# Shaping a minibinder against a Pseudonocardia acyl dehydratase

The target, an acyl dehydratase from Pseudonocardia or possibly one domain of it: MSDHPLVGDPLGPVGHRPDAVELFQYSAVLWNSHRIHYDADYTRDVAGHPAVVVPGPLQGTYLEQLLTGWARPGRLVELRYRNRASAYVDEELLAHGRVLEVGTDGRTVRCEVWLATADGRTTTTGEGTVELGWT

The starting minibinder, 82 residues long: MEIDEVIIIVADTDPDETTYEAKAIDPDEVADVAAALRERGYRLFGDPDDPAFDDDARDVLAAAAVFLENGRDIAKIIFYKA

Computed backbone of the complex, before any changes:
């Protein structure tokens, strides 16, 4: 329950499974022309990846949505994250988090967050802050 | 469409690792934030040949990806260090 958050409280998991259509649409919306995000033949044959790579900012969006979905009502203050391993099209990606700190106002909550495959490969790690109680 | 909130994402690439810092700002702050990032050597993530990416707030927001999250229209704008 987010109205009385405690250090150690879990967030998620929340699942995502981006398919090829979603990745193409994401690249088009952000004007990202890097072919590893939408061209399987190029990605395998030129870039050396086994499949289309999920963009870092999309993985960040999954972590941001974990935070804002948990903080209902609430809003993101900031989120820092970094890639740890590649994530690929059609993989199930699970967003997780844990409360690290609750501000003295009881409304500002800092969390660790991470994205991992179902078999446990961590693809992205980060730290985010939300403010609870926004409507 | 009215934008309720802007998330500015700053991406820094070290050869084998990209880090991101995302912050929520009000839409009316976009021009100042974009100008400051451009002065520090960041560029808009997207089509670098498009003159719409010259730090004018109108042009920066026009290039933003807009997402519906929790009933709010959220613009997301990515800057990266070239």
């Amino acid at each position: 329950m987010s109205d009385h958050p405690l250090v150690g409280d879990p967030l998620g998991p929340v699942g995502h499974r981006p398919d090829a259509v979603e990745l193409f649409q994401y690249s088009a919306v952000l004007w990202n022309s890097h072919r590893i995000h939408y061209d399987a033949d190029y990605t395998r044959d030129v870039a050396g990846h086994p499949a289309v790579v999920v963009p870092g900012p999309l993985q960040g969006t999954y972590l941001e949505q974990l935070l804002t979905g948990w903080a209902r009502p609430g809003r993101l203050v900031e989120l820092r994250y970094r890639n740890r391993a590649s994530a690929y099209v059609d993989e199930e990606l699970l967003a997780h988090g844990r409360v690290l700190e609750v501000g003295t106002d009881g409304r500002t909550v800092r969390c660790e967050v991470w994205l991992a495959t179902a078999d446990g490969r961590t693809t992205t790690t980060g730290e985010g802050t939300v403010e609870l109680g926004w409507t | 469409m009215e934008i309720d909130e802007v998330i500015i994402i700053v991406a820094d690439t070290d050869p084998d690792e990209t880090t991101y810092e995302a912050k929520a700002i009000d839409p009316d702050e976009v021009a100042d934030v974009a100008a400051a990032l451009r002065e520090r050597g960041y560029r808009l993530f997207g089509d670098p040949d498009d003159p719409a990416f010259d730090d004018d707030a109108r042009d920066v927001l026009a290039a933003a990806a807009v997402f519906l999250e929790n009933g709010r229209d959220i613009a997301k704008i990515i800057f990266y260090k070239a």

The site combines strands and helices. Binder strand 2 pairs edge to edge with the target, its Tyr20, Ala22 and Ala24 making backbone hydrogen bonds to target Tyr81, Leu79 and Val77. The face of the binder's sheet covers a helical surface, which runs from a hydrophobic patch (target Tyr26, Leu30 and Pro57) to polar Thr61 and acidic Glu64.

All structures here are computed, so every effect on binding is a prediction rather than a measurement. Each design adds swaps to the reference, the best design so far, which at first is the starting binder.

## The paired strand and the sheet face

Design 1 combines I7K and E21D, and the predicted effect is strongly negative. Binder Ile7 rests against target Glu64, whereas Lys7 forms a salt bridge with it. The shorter Asp21 gives up packing against target Arg80 and stays beside the like-charged Glu78, which now pairs with binder Lys23. The new salt bridges apparently do not repay the lost packing.

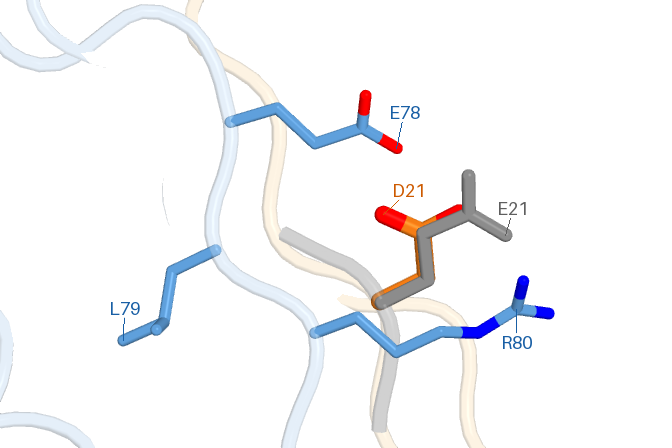
E21D is shown near target Glu78, Leu79 and Arg80, with the old side chain in gray, the new one in orange and target residues in blue. Each close-up shows one of several predicted models, with close polar atoms joined by dashes; some don't hold up in repeat predictions, and the text doesn't count them.

Design 2, D47W with K76R, brings a large predicted loss. In the reference, binder Asp47 grazes target Trp31, while binder Lys76 hydrogen-bonds to Thr61 and forms a salt bridge with Glu64. Arginine keeps that positive charge, but the variant cannot be placed reliably on the target, so the cause is unclear.

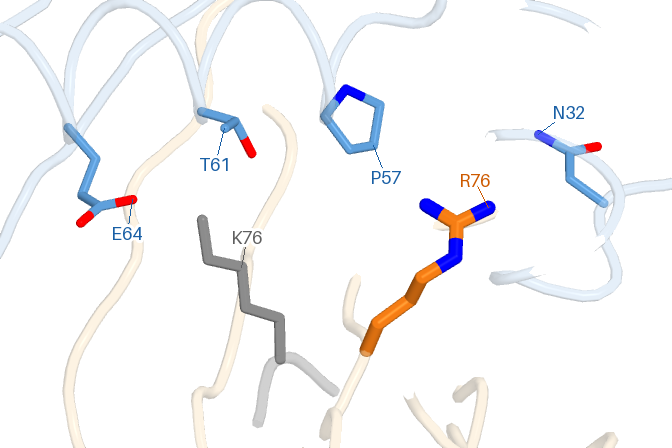
K76R is overlaid on the reference pose near target Pro57, Thr61 and Glu64.

In design 3, Y20S and R72Q are expected to hurt badly. Binder Ser20 keeps the backbone bond to target Tyr81 but cannot reach Gly56 and Pro57 as the tyrosine ring does. Binder Gln72 loses a glancing contact with target Arg75, and binder Glu17 and Thr19 release target Arg82. Strand pairing probably needs support from side-chain packing.

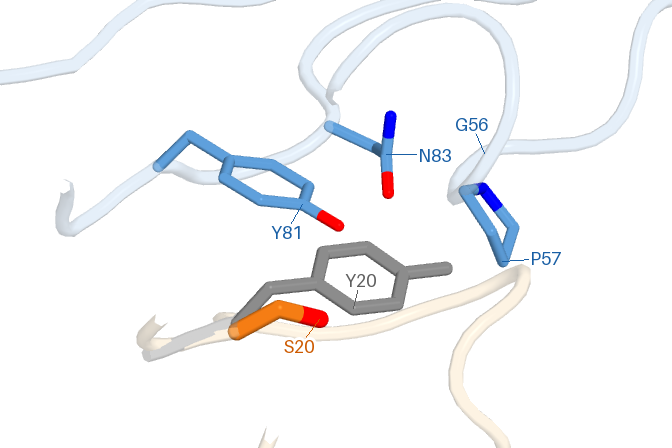
Y20S is shown with target Gly56, Pro57 and Tyr81.

Design 4 carries D47Y and R72I, which are predicted to diminish binding sharply. The original charged residues only brush target Trp31 and Arg75, and neither replacement finds a steady partner. Binder Val66 and Phe67 gain packing on target Val29 and Leu30, while binder Ile7 leaves Glu64. These small changes do not readily explain the size of the effect.

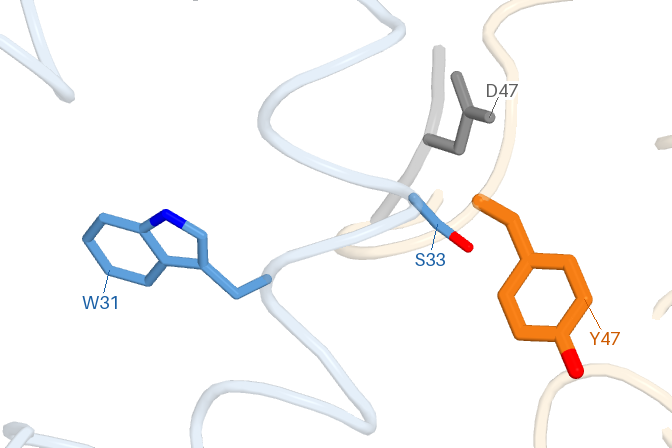
D47Y is shown with target Trp31 and Ser33.

Design 5, E17G with K76I, gives a predicted loss. Binder Gly17 has no side chain to form a salt bridge with target Arg82, and binder Ile76 offers no polar group to target Thr61 or Glu64. The pose shifts, plausibly because it loses charge pairing in separate parts of the site.

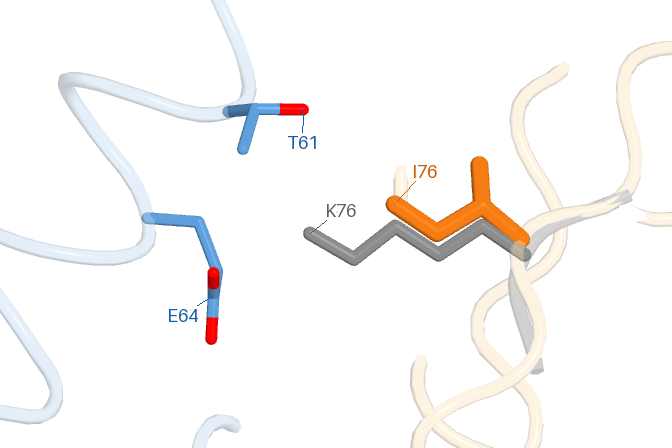
K76I is shown with target Thr61 and Glu64.

## The loops and their neighboring strands

For design 6, T18E with N70S, the predicted effect is negative. Binder Thr18 touches the target only lightly, whereas Glu18 makes a backbone hydrogen bond to target Asn83. Binder position 70 trades faint contact with target Thr68 and Gly69 for faint contact with target Arg72. The contacts leave this outcome unexplained.

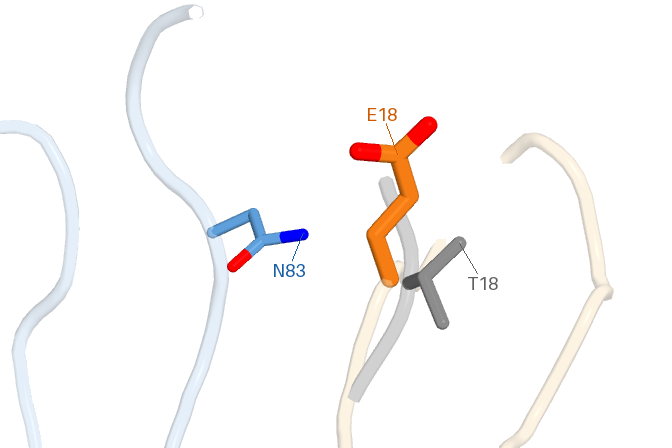
T18E is shown beside target Asn83.

Design 7 introduces F53M and K76L, at a large predicted loss. Binder Met53 does not retain the phenylalanine's packing against target Trp31. Binder Leu76 contacts target Tyr26 in place of Thr61 and Glu64. That new hydrophobic contact seems a poor exchange for the aromatic packing and polar bonds removed.

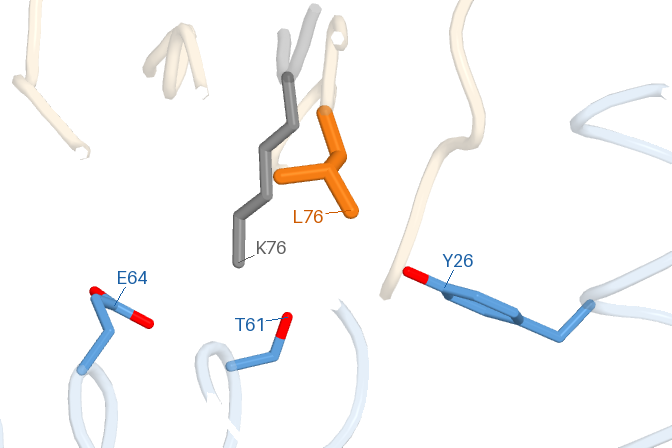
K76L is shown with target Tyr26, Thr61 and Glu64.

Design 8, A24I with N70H, is expected to hurt. Binder Ile24 leans on target Leu76 but loses the alanine's backbone bond to Val77. Binder His70 lies against target Thr68 and Arg72, a fuller contact than asparagine makes. Either larger side chain may fit awkwardly, and their effects cannot be separated.

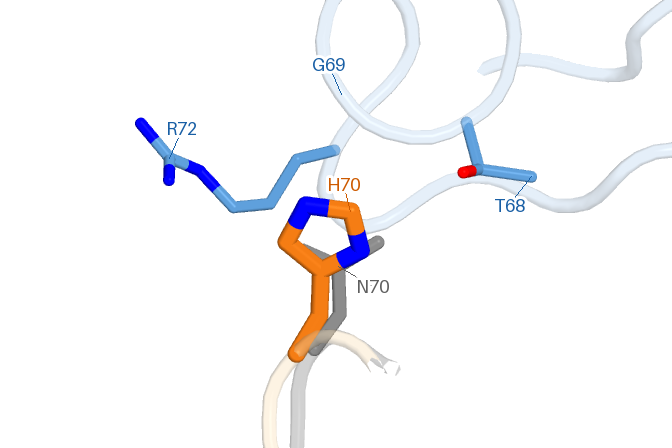
N70H is shown with target Thr68, Gly69 and Arg72.

In design 9, E5R and G46S are predicted to diminish binding greatly. Binder Glu5 originally skims target Arg75 and Leu76, and binder Gly46 skims Leu30 and Trp31. Repulsion between the new arginine and target Arg75 is conceivable, but no dependable pose emerges to support the idea.

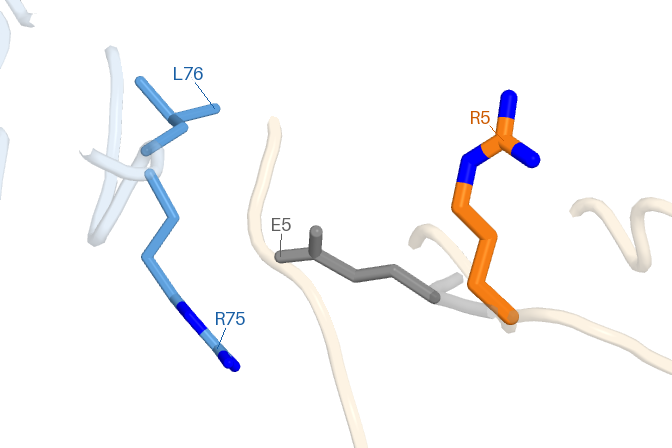
E5R is overlaid on the reference pose near target Arg75 and Leu76.

## Along strand 2 and out to the rim

Design 10 pairs T19E with A22H, and the predicted effect is negative. Binder Glu19 adds a salt bridge to the existing contact with target Arg82. Binder His22 keeps the backbone bond to target Leu79, packs near Gly60 and hydrogen-bonds to Glu64 and Tyr81. However, the pose shifts and binder Ile7 loses its packing, suggesting that the ring may need more room than this spot allows.

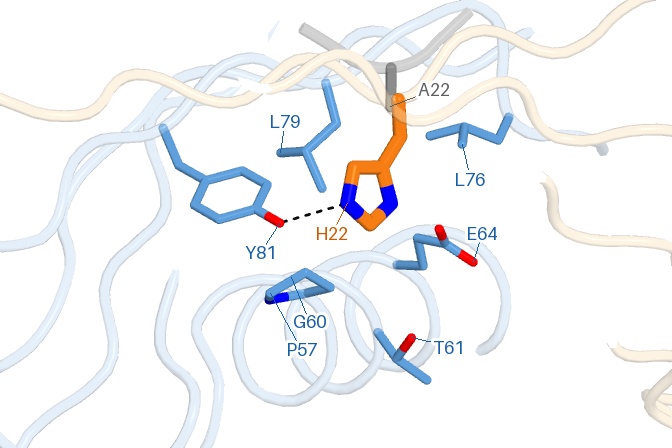
A22H is shown among target Gly60, Glu64, Leu79 and Tyr81.

Design 11, E17W with E21Y, yields a predicted loss. Binder Trp17 spreads over target Arg82, Asn83 and Arg84 at the cost of a salt bridge. Binder Tyr21 stays against target Arg80 and removes the like-charge approach to Glu78. Binder Thr19 and Ile78 both lose packing, so the added aromatic surface may disturb more than it supplies.

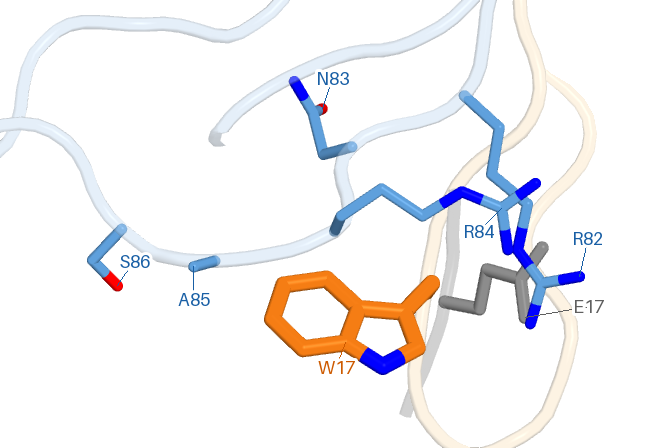
E17W is shown with target Arg82, Asn83 and Arg84.

Design 12, A24P with G46E, is predicted to boost binding. Binder Pro24, lacking an amide hydrogen, gives up the backbone bond to target Val77 and rests on Leu76. Where glycine hardly reaches the target, binder Glu46 contacts Asn32 and His34 and hydrogen-bonds to His37. Binder Asp50 also bonds to target Ser33, and binder Phe67 reaches Thr61. Ile24 makes the same trade as proline in design 8, so the Leu76 contact alone is an unlikely explanation. Both swaps carry forward in the new reference.

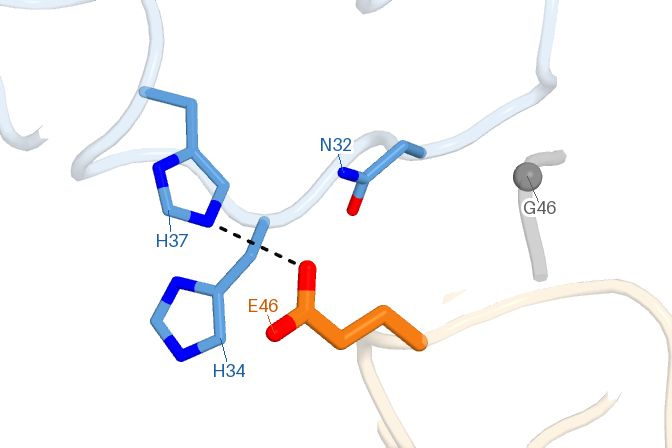
G46E is shown near target Asn32, His34 and His37, with the old binder overlaid on the new pose.

## The helical surface and the adjoining strand

Design 13 adds A57R and K76I, for a large predicted loss. Binder position 57 has no lasting target contact with either side chain. Binder Ile76 loses the salt bridge to target Glu64 and scarcely reaches Thr61, while hydrogen bonds from binder Thr18, Glu46 and Asp50 disappear. Removing the lysine is the likelier cause, although Arg57 could act indirectly.

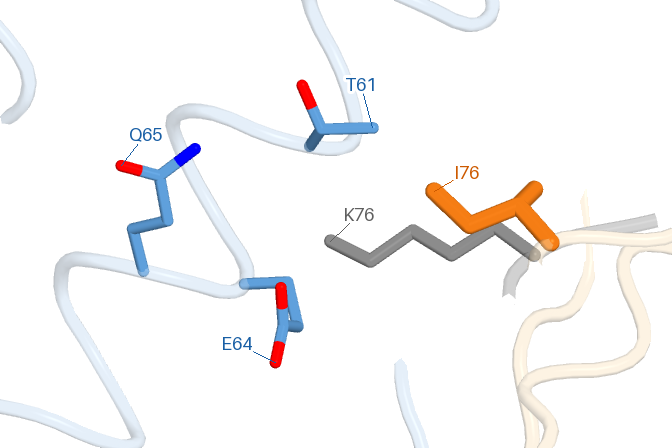
K76I is shown with target Thr61, Glu64 and Gln65.

Design 14 adds E21R and A65T, for a predicted gain. Binder Arg21 still lies against target Arg80, losing the salt bridge that glutamate makes in the reference but also the repulsion from target Glu78. Binder Thr65 meets target Tyr26, where alanine meets Leu30, and binder Phe67 gains packing on Tyr26 and Leu58. A closer fit on the helices may outweigh the hydrogen bonds lost at the rim. This design becomes the reference.

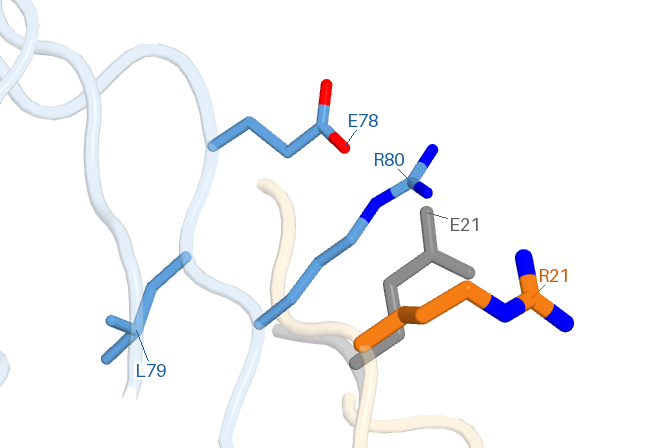
E21R is shown with target Glu78, Leu79 and Arg80.

In design 15, E5R and A63L are expected to hurt severely. Neither binder position holds a steady target contact in the reference, and the variant has no trustworthy pose. The contacts offer no explanation, though a disturbance of the binder's own fold is possible.

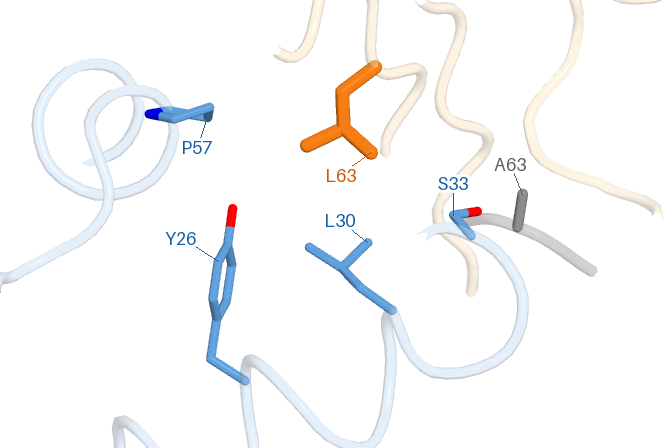
A63L is overlaid on the reference pose near target Tyr26, Leu30 and Ser33.

Design 16, A57R with I78Y, has a strongly negative predicted effect. Binder Ile78 sits against target Pro57 in the reference, while binder Ala57 has no stable partner. Tyrosine may be too bulky for the isoleucine's place, but the variant's placement is uncertain, and A57R also appears in design 13.

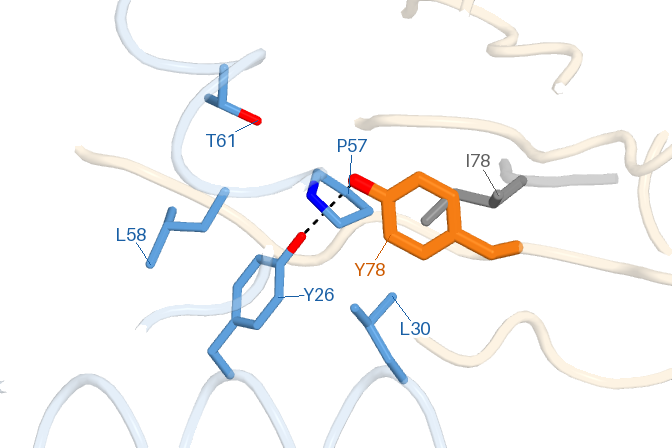
I78Y is shown with target Tyr26, Leu30, Pro57 and Leu58.

Design 17 combines the reversion R21E with D54L, and predicted binding is essentially unchanged. Binder Glu21 regains both its salt bridge to target Arg80 and its proximity to Glu78, effects that may cancel. Binder position 54 remains without a steady contact. This hints that A65T matters more than E21R in design 14, though D54L clouds the comparison. The reference keeps Arg21 and Asp54.

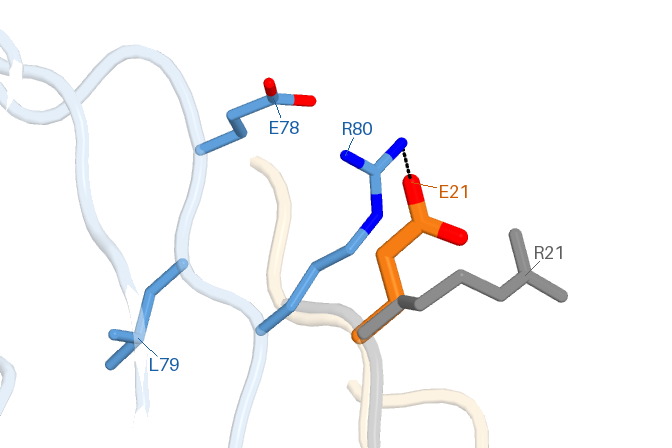
R21E is shown with target Glu78, Leu79 and Arg80.

Design 18, A22R with L44F, is predicted to diminish binding sharply. In the reference, binder Ala22 pairs with the backbone of target Leu79, and binder Leu44 makes no consistent contact. The variant settles into no reliable pose. Together with the histidine in design 10, this suggests limited room at binder position 22.

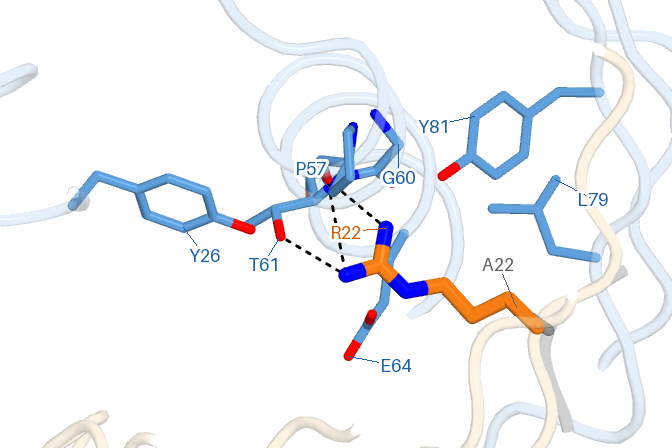
A22R is shown among target Pro57, Gly60, Glu64, Leu79 and Tyr81.

Design 19 makes the swaps F67Y and K76P, at a large predicted loss. Binder Tyr67 hydrogen-bonds to target Glu64 but abandons the phenylalanine's packing on Tyr26, Leu58 and Thr61. Binder Pro76 loses the lysine's polar bonds and may distort its strand. Binder Thr65 also leaves target Tyr26, so both hydrophobic and polar contacts suffer.

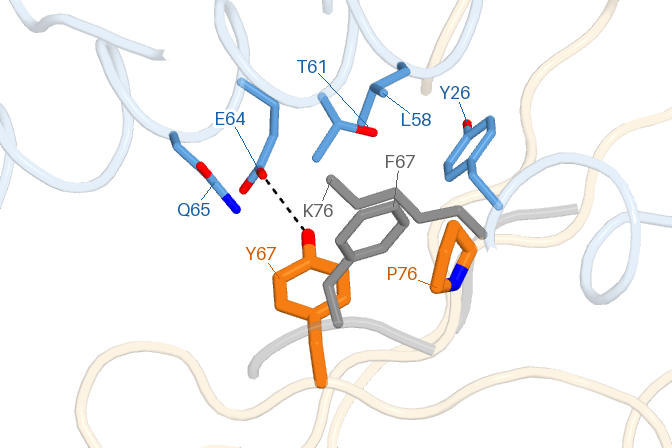
F67Y and K76P are shown with target Tyr26, Leu58, Thr61 and Glu64.

## The whole interface

Design 14 is the best overall. It carries E21R, A24P, G46E and A65T, with a confidently modeled interface and a large predicted gain over the start.

Its sequence: MEIDEVIIIVADTDPDETTYRAKPIDPDEVADVAAALRERGYRLFEDPDDPAFDDDARDVLAAATVFLENGRDIAKIIFYKA

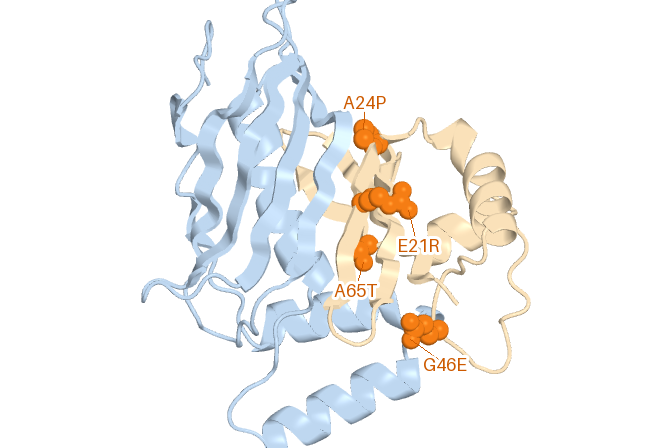
The final complex shows the target in pale blue and the binder in pale orange, with side chains that differ from the start as orange spheres.

Because the swaps come in pairs, preferences at single positions are inferences. Along the paired strand, the predictions favor backbone bonds to target Leu79 and Tyr81, an aromatic residue at binder position 20 to reach target Pro57, a small residue at 22, and an acidic one at 17 facing target Arg82. Binder position 21 accepts arginine or glutamate. Proline at 24 is favored together with glutamate at 46, although the latter is not among the main final contacts.

On the sheet face, the predictions favor binder Thr65 and Phe67 over target Tyr26, binder Ile78 against target Pro57, and binder Ile7 against target Glu64. The most consistent signal is for binder Lys76, which bonds to target Thr61 and Glu64: every design that replaces it, even with arginine, shows a predicted loss. The changes to avoid are removing that lysine, crowding binder positions 22 and 78, and giving up established packing for a new salt bridge or hydrogen bond.